Antibody Fv variants against YqaH

Target (unprefixed residues), the small protein YqaH from Bacillota: MNTNHFLKADVPIAKRKIESAEELSIMLSEALRDGDYEEAISLAGSIKVLTEDISRLANKGRLYETALKMQQQGINLTVVSRCIG

Starting Fv (H: heavy, L: light, each numbered sequentially): VH: EVQLQESGPSLVKPSQTLSLTCSVTGDFDTSSSWSWIRKFPGNKLEYMGYIDYDGDTDYHPSLKSRISITRDTSKNQYYLQLNSVTTEDTATYYCASYRGKVWGAGTTVTVSS VL: DIVLTQSPATLSVTPGDSVSLSCRASQSITRFLHWYQQKSHESPRLLIKYAFMLVSGIPSRFSGSGSGTDFTLSINSVETEDFGMYFCQQGLSDILTFGGGTKLEIK

This is the structural model for those sequences.
């Protein structure tokens, strides 16, 4: 599992959410094979919620990484710090 | 088949550090993650935190300033330390697999003068 | 924190009855609800994942339903070994939380 783009404090939370999304994805595939499309829709919704959370955590870490590189190059970080929050 | 067993003191004085060990035996996945949960008098459960297969930890925010979860993978042992205990830390302490399928028997710890 | 409220606190039944246990979340947790059983002098046992996925080895008389904020654990024809505590647990938020439990006891 690639976790290099998360903040260190977020890594265990992100791993838990990714593993849950993987488990739900297996359940989704099984529901589709069984023709249970209402179940499949419900599972897709839950996967979407987890994926949005994971994406938010990843974007937070990538912005921080970019801000560190800009600081090392002497670039003003005032604008970037508002994005990292 | 996986077995978990908690060990440590049954009585700890206020302000001391509570130290517990979870011993893992049997046929288990080396990529497993392990958690600590406690049950208060009155049957309230609290998830305390866990340690994953890479050694990364996640703690309940209310405990974050005084909890430490560590491991010795060569012994398959996982450790809980809880600093500065009070009588409110009196509980039965469990270790469990991350997904909650396997639990230890639990160890009751009383914090009392 | 997401608060889980279980009701009733105690449910007294005769073996053979069918029962439902309620868990209500303070905000939507979609399907991220798990059910545990704890019998006297035993450790908790995971029954159901993700609201209604029955864990391997759990009897089919157990089932789960619900999504969002309202969840139900159902036991069809309670057996004597089913008496004990039942807890719900949410897995969505960064802080994992348990409900206060329902005690299933013999009438």
């Amino acid at each position: 599992m690639n976790t290099n783009h998360f903040l260190k404090a977020d890594v265990p939370i992100a791993k838990r959410k990714i593993e849950s999304a993987e488990e739900l994805s297996i359940m989704l595939s099984e529901a589709l094979r069984d023709g249970d499309y209402e179940e499949a829709i419900s599972l897709a919704g839950s996967i979407k919620v987890l994926t949005e959370d994971i994406s938010r955590l990843a974007n937070k870490g990538r912005l921080y990484e970019t801000a560190l590189k800009m600081q090392q190059q002497g670039i003003n970080l005032t604008v970037v710090s508002r994005c990292i929050g | 088949e996986v077995q978990l067993q908690e060990s440590g003191p049954s009585l700890v004085k206020p302000s001391q550090t509570l130290s517990l060990t979870c011993s893992v035996t049997g046929d288990f996945d080396t990529s497993s993650s392990w958690s600590w949960i406690r049950k208060f008098p009155g049957n309230k459960l609290e998830y305390m935190g866990y340690i994953d297969y890479d050694g990364d930890t996640d703690y309940h925010p209310s405990l974050k300033s005084r909890i430490s979860i560590t491991r010795d993978t060569s012994k398959n042992q996982y450790y809980l330390q809880l600093n500065s205990v009070t009588t409110e830390d009196t509980a039965t302490y469990y270790c469990a697999s991350y997904r909650g399928k396997v639990w230890g028997a639990g160890t009751t710890v009383t914090v009392s003068s | 924190d997401i608060v889980l409220t279980q009701s009733p606190a105690t449910l007294s039944v005769t073996p053979g009855d069918s029962v439902s246990l309620s868990c209500r979340a303070s905000q939507s947790i979609t399907r991220f609800l798990h059910w545990y059983q704890q019998k006297s002098h035993e450790s908790p046992r995971l029954l159901i994942k993700y609201a209604f996925m029955l864990v391997s080895g759990i009897p089919s008389r157990f089932s789960g339903s619900g999504s969002g904020t309202d969840f139900t654990l159902s036991i069809n024809s309670v057996e004597t070994e089913d008496f004990g505590m039942y807890f719900c647990q949410q897995g969505l938020s960064d802080i994992l939380t348990f409900g206060g439990g329902t005690k299933l006891e013999i009438k």

All structures and binding effects here were predicted by computation, and none was measured experimentally.

Variant 1. L:F32Y was predicted to be advantageous and became the working design. In CDR-L1, L:Phe32 had rested against Leu24, Ser46 and Leu50 of the target. Tyrosine kept Leu50 and traded the others for Ser20, with which it formed a hydrogen bond. Nearby, L:Arg31 gained a backbone hydrogen bond with Ser46 and L:Leu92 reached Leu50, so the benefit may have come partly from how the neighbours settled.

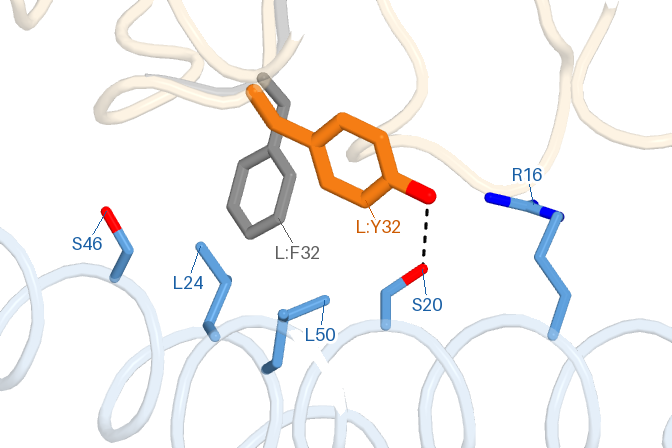
L:F32Y among target Arg16, Ser20, Leu24, Ser46 and Leu50, with the old side chain gray, the new one orange and target residues blue. Only one of the repeated predictions is pictured each time, with dashes for its possible hydrogen bonds; only those that persist from model to model count as bonds in the text.

Variant 2. H:D58Y, in CDR-H2, was also predicted to be advantageous and was carried forward. The aspartate had touched Pro12, while the tyrosine covered both Pro12 and Ile13. An aromatic ring plausibly suited these nonpolar side chains better than a carboxylate did. In addition, H:Tyr50 gained packing and a hydrogen bond with Arg16, and H:Asp56 formed a salt bridge with Lys8.

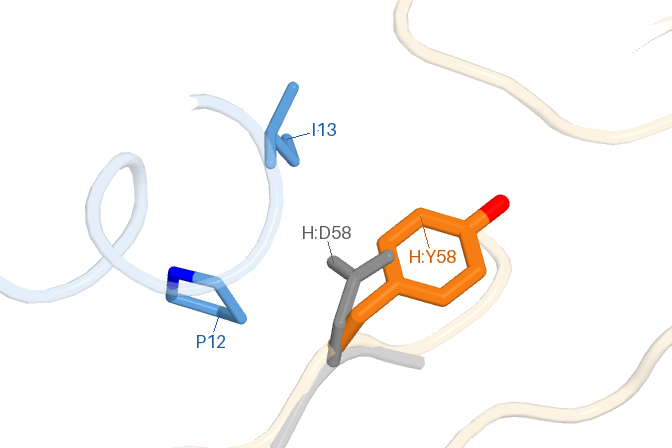
H:D58Y beside target Pro12 and Ile13.

Variant 3. H:Y58K + H:Y98I + L:L92A was predicted to be severely damaging and was dropped. H:Tyr58 had covered Pro12 and Ile13, H:Tyr98 in CDR-H3 had engaged Arg16 and Glu19, and L:Leu92 in CDR-L3 had met Val49 and Leu50 while making a backbone hydrogen bond with Lys17. None of the replacements held a lasting contact, and the Fv adopted a different pose. Losing nonpolar surface at several sites was a likely cause, though the individual effects could not be separated.

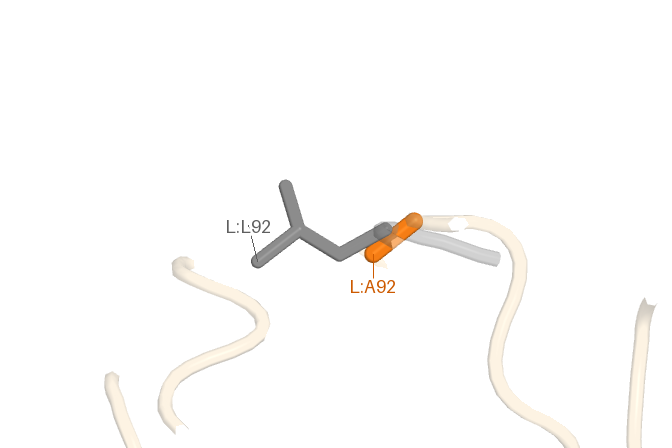
L:L92A, with the old binder laid onto the new pose and no target residue near enough to draw.

Variant 4. H:F28S + L:F52T + L:L92F was predicted to be advantageous, and all three substitutions entered the working design. In CDR-L2, L:Phe52 had only grazed Glu39, whereas threonine hydrogen-bonded to it, a natural pairing of hydroxyl and carboxylate. L:Phe92 retained the leucine's contacts with Lys17, Val49 and Leu50, and H:28 had no persistent target contact in either form. L:Arg31 settled against Ser46, while H:Asp56 left Val11 and L:Thr30 lost a hydrogen bond to Ser46. No single substitution could be credited.

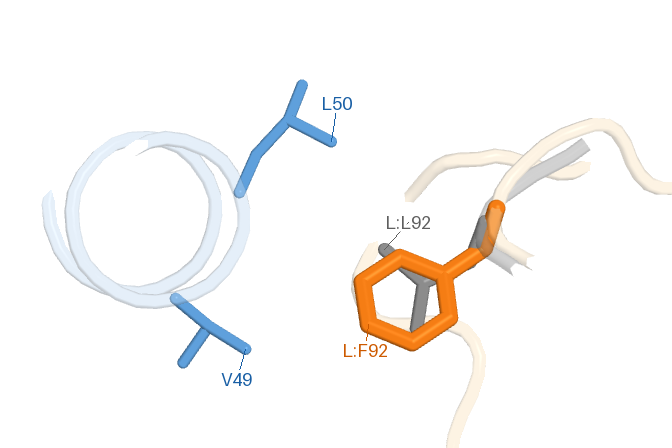
L:L92F beside target Val49 and Leu50.

Variant 5. L:R31M was rejected, with a strongly damaging predicted effect. The CDR-L1 arginine had formed a salt bridge with Glu39 and a hydrogen bond with Ser42. Methionine still lay against Ser42 and Leu43 and kept the backbone hydrogen bond with Ser46, but it made neither of the polar side-chain interactions. This suggested that a long side chain was insufficient without a positive charge to meet Glu39.

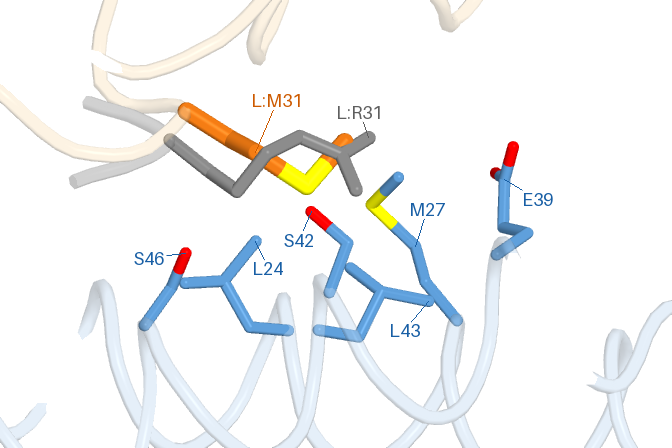
L:R31M among target Leu24, Met27, Glu39, Ser42, Leu43 and Ser46.

Variant 6. H:Y50F + H:Y58T + L:Y50F was predicted to be highly damaging, so the working design stood. H:Phe50 stayed against Pro12 but lost the tyrosine's hydrogen bond to that residue's backbone and its hold on Arg16. H:Thr58 only skimmed Pro12 and Ile13. L:Phe50 preserved the CDR-L2 packing against Ser20, Glu23, Leu24 and Met27, without the hydrogen bonds to Ser20 and Glu23. The salt bridges from H:Asp56 to Lys15 and L:Asp94 to Lys17 also disappeared, although H:Tyr53 gained a hydrogen bond to Lys15. The missing hydroxyls and the smaller H:58 could each have contributed.

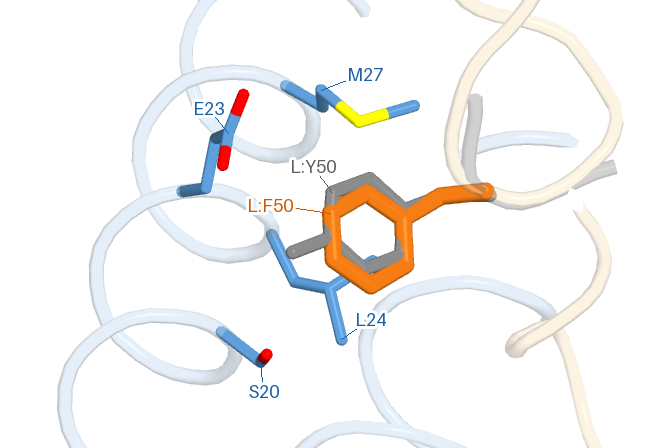
L:Y50F against target Ser20, Glu23, Leu24 and Met27.

Variant 7. L:Y32V was predicted to be advantageous and was adopted. Valine gave up the tyrosine's packing and hydrogen bond with Ser20 and kept only Leu50, while L:Arg31 gained contact with Leu24. Glu23 lost its salt bridge with L:Lys49 and its hydrogen bond with L:Tyr50, and H:Tyr50 lost its bond to the Pro12 backbone. These contacts did not readily explain the gain. A compact nonpolar side chain may have fitted better, and the hydroxyl introduced in variant 1 was evidently dispensable.

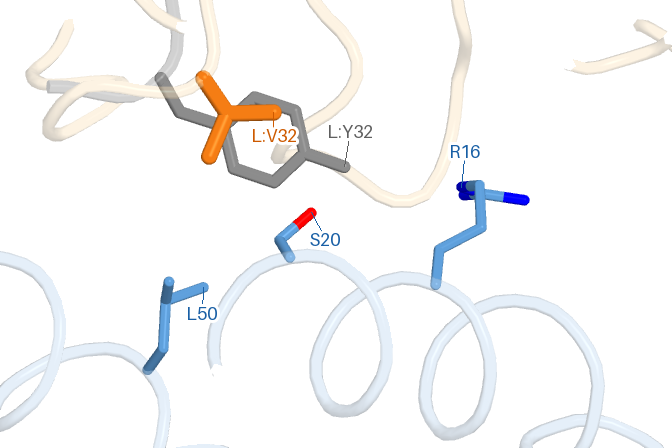
L:Y32V with target Arg16, Ser20 and Leu50.

Variant 8. For L:Y50R the prediction was severely damaging, and the tyrosine stayed. Arginine touched the same residues, Ser20, Glu23, Leu24 and Met27, and even added a hydrogen bond to Ser20 and a salt bridge with Glu23. However, L:Arg31 lost its hold on Ser46 and H:Tyr98 its hydrogen bond to Glu19. A flexible, charged side chain may have been a poor substitute for a ring over Leu24 and Met27, whatever polar bonds it added.

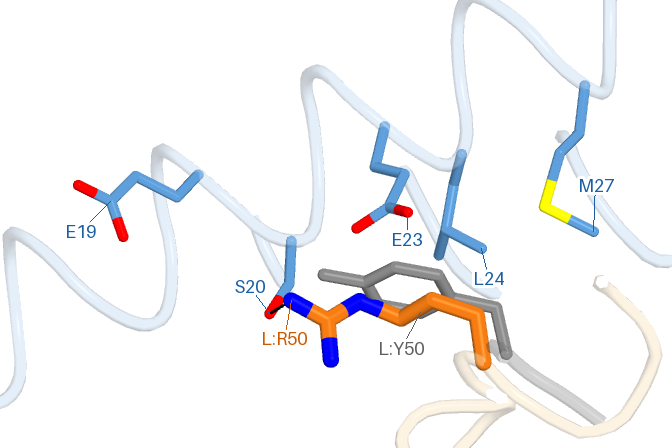
L:Y50R with target Glu19, Ser20, Glu23, Leu24 and Met27.

Variant 9. L:R31K was predicted to be tolerated, but offered no gain and was not kept. Lysine preserved the Glu39 salt bridge and the contacts with Leu43 and Ser46. It lost the arginine's contact with Leu24 and the hydrogen bond to Ser42, which found a new partner in L:Ser67. Set beside the methionine of variant 5, this pointed to positive charge as the important feature.

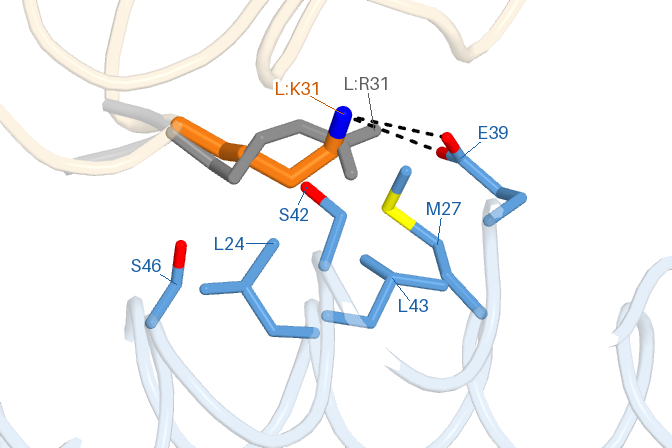
L:R31K among target Leu24, Met27, Glu39, Ser42, Leu43 and Ser46.

Variant 10. H:D54I + L:F92Y + L:D94S was predicted to be very damaging and was discarded. The variant could not be placed reliably on the target, so its contacts were unknown. Previously, H:Asp54 in CDR-H2 had formed a salt bridge with Lys15, L:Phe92 had covered Val49 and Leu50, and L:Asp94 had brushed Ile13 and Arg16. Removing a partner of Lys15 and adding a hydroxyl near a nonpolar patch were both possible causes, but neither was tested alone.

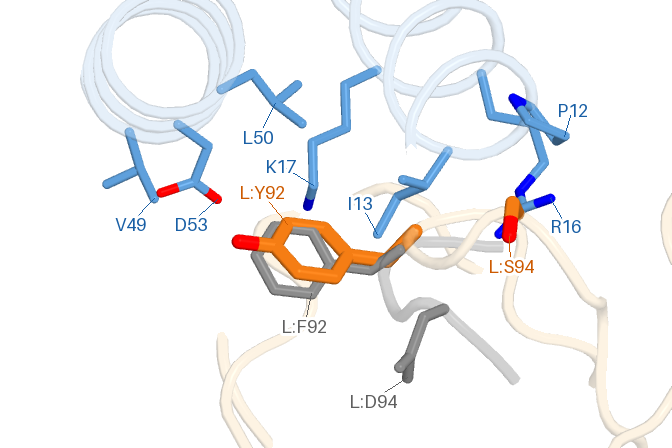
L:F92Y + L:D94S laid onto the earlier design's pose, with target Pro12, Ile13, Arg16, Lys17, Val49, Leu50 and Asp53.

Variant 11. L:T30E left predicted binding about the same, and threonine was retained. Both residues lay against Ser46 and Val49 from CDR-L1, and glutamate added a hydrogen bond to Ser46. The extra bond may merely have repaid the cost of drawing a charged group away from water.

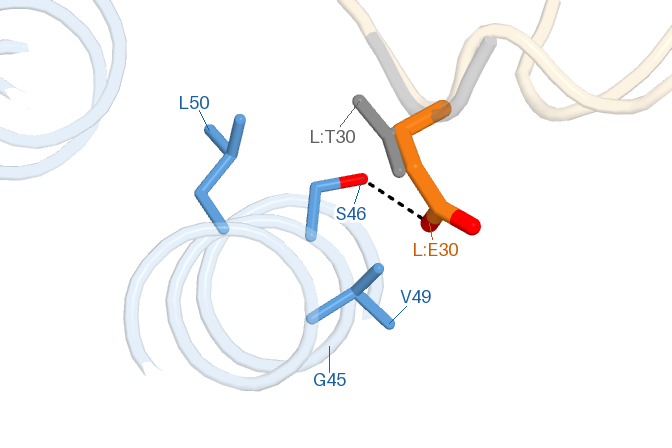
L:T30E beside target Gly45, Ser46, Val49 and Leu50.

Variant 12. H:Y98I + L:S93H + L:L96I was predicted to be tolerated and did not replace the working design. H:Ile98 lost the tyrosine's contacts with Arg16 and Glu19. In CDR-L3, L:His93 kept the serine's backbone hydrogen bond with Arg16, an interaction that needs no particular side chain, and L:Ile96 lay against Arg16 as leucine had. L:Asp94 gained its own backbone hydrogen bond with Arg16. The result made H:Y98I unlikely to be the sole cause of the loss in variant 3.

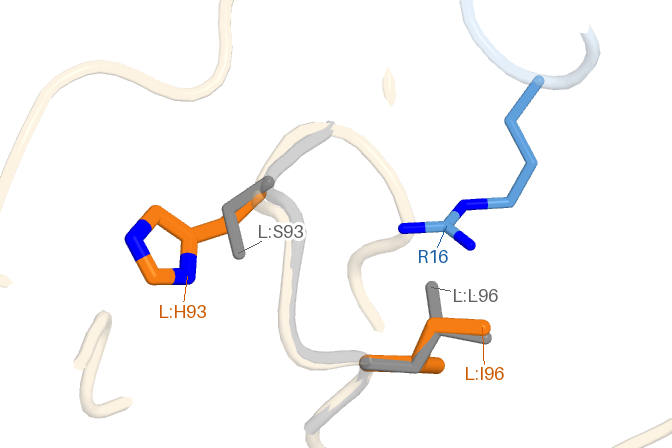
L:S93H + L:L96I around target Arg16.

Variant 13. L:D94F was neutral in its predicted effect and was not carried forward. Where aspartate had made only glancing contact with Ile13 and Arg16, phenylalanine rested on Ile13 and formed a backbone hydrogen bond with Arg16. The salt bridge between L:Lys49 and Glu23 also returned. These additions brought no net benefit, suggesting that this CDR-L3 position was permissive and did not need its charge.

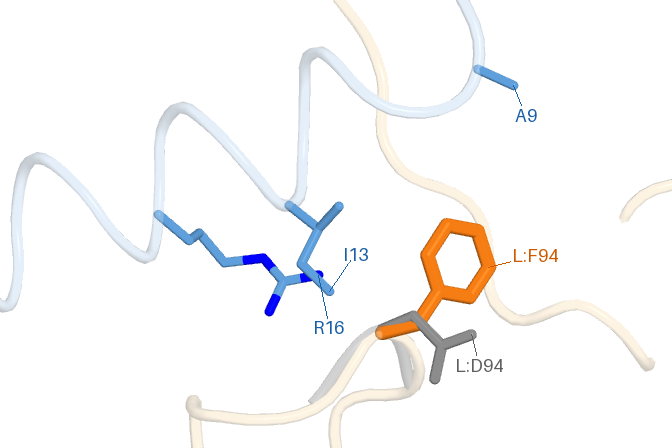
L:D94F near target Ala9, Ile13 and Arg16.

Variant 14. L:L96G was predicted to be damaging and was set aside. Leucine had packed against Arg16, which glycine hardly reached. Hydrogen bonds from H:Tyr50 to Arg16 and from H:Tyr98 to Glu19 were also lost, and new contacts by H:Tyr58 and L:Asp94 did not compensate. Removing the side chain probably left Arg16 less well supported and may have loosened CDR-L3.

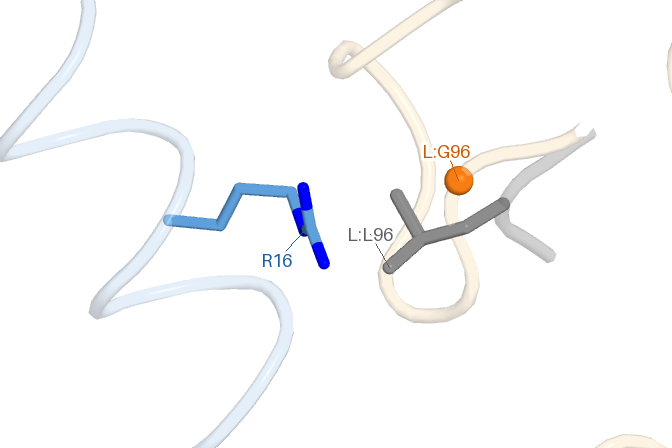
L:L96G beside target Arg16.

Variant 15. H:Y98A was predicted to be tolerated, with no advantage that would change the working design. Alanine lost both the packing against Arg16 and the hydrogen bond to Glu19. As a single substitution, it supported what variant 12 had suggested: this CDR-H3 tyrosine touched the target but appeared to contribute little.

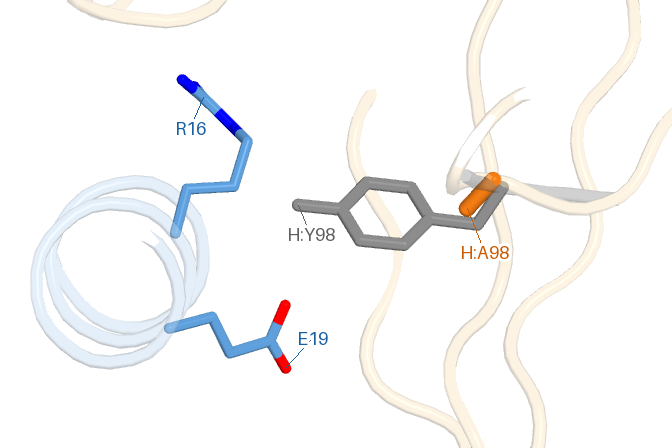
H:Y98A near target Arg16 and Glu19.

Variant 16. L:L96I on its own made no appreciable predicted difference, and leucine remained. Isoleucine lay against Arg16 just as leucine had. Together with the glycine result, this implied that the position needed nonpolar bulk but was indifferent to where the side chain branched.

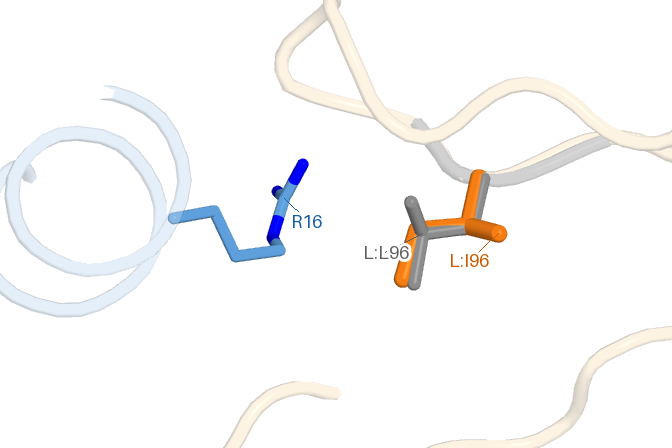
L:L96I beside target Arg16.

Variant 17. H:Y50K + H:Y58N + L:F92I was rejected after being predicted to be severely damaging. H:Lys50 lost the tyrosine's hydrogen bond and packing with Arg16, and put a positive charge near that positive residue. H:Asn58 contacted Pro12, which the tyrosine by then only brushed. L:Ile92 kept Lys17 and Leu50 but lost Val49. L:Arg31 also left Leu24 and L:Val32 left Leu50, despite new contacts by L:Lys49 and L:Asp94. Charge repulsion and thinner nonpolar packing were plausible causes that could not be told apart.

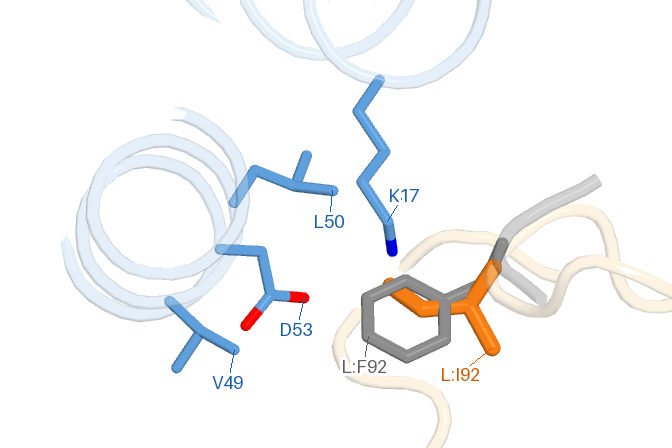
L:F92I with target Lys17, Val49, Leu50 and Asp53.

Variant 18. L:G91D was predicted to be tolerated and was not adopted. Glycine and aspartate alike made only marginal contact with Arg16 from CDR-L3, and H:Tyr98 lost its hydrogen bond to Glu19. No salt bridge formed, so simply placing an acid near the arginine seemed to offer nothing.

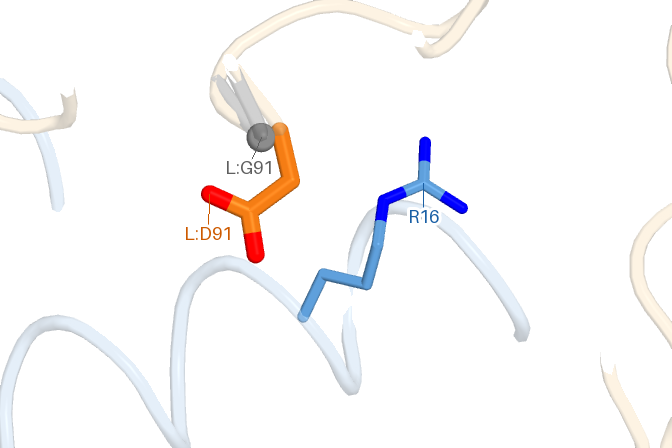
L:G91D near target Arg16.

The best design overall was that of variant 7, carrying H:F28S + H:D58Y + L:F32V + L:F52T + L:L92F. It was predicted to bind far better than the starting Fv, with a confidently modelled interface.

Final sequence: VH: EVQLQESGPSLVKPSQTLSLTCSVTGDSDTSSSWSWIRKFPGNKLEYMGYIDYDGDTYYHPSLKSRISITRDTSKNQYYLQLNSVTTEDTATYYCASYRGKVWGAGTTVTVSS VL: DIVLTQSPATLSVTPGDSVSLSCRASQSITRVLHWYQQKSHESPRLLIKYATMLVSGIPSRFSGSGSGTDFTLSINSVETEDFGMYFCQQGFSDILTFGGGTKLEIK

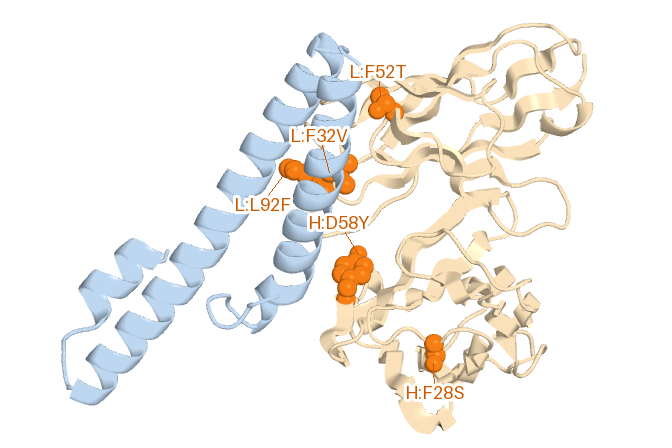
The final complex, with the target pale blue, the binder pale orange and side chains that differ from the start shown as orange spheres.

The predictions favored a binder that matched the charged residues on YqaH's helices and covered its nonpolar patches. The clearest preferences were a positive arginine or lysine at L:31 for Glu39, tyrosine at L:50 over Leu24 and Met27, and leucine or isoleucine at L:96 against Arg16. Valine at L:32, facing Leu50, did better than tyrosine, and tyrosine at H:58, near Pro12, did better than aspartate.

Other features of the favored design were never varied alone. These were H:Tyr50 on Arg16, the aspartates at H:52, H:54 and H:56 around Lys15, L:Phe92 over Val49 and Leu50, L:Thr52 at Glu39 and L:Met53 on Met27. Positions H:98, L:30, L:91, L:93 and L:94 accepted the changes of variants 11 to 13, 15 and 18 without predicted gain.

The predictions argued against removing the charge at L:31, putting arginine at L:50, stripping the side chain from L:96, or replacing several interface aromatics together. An added hydrogen bond or salt bridge was not in itself a reliable sign of better predicted binding.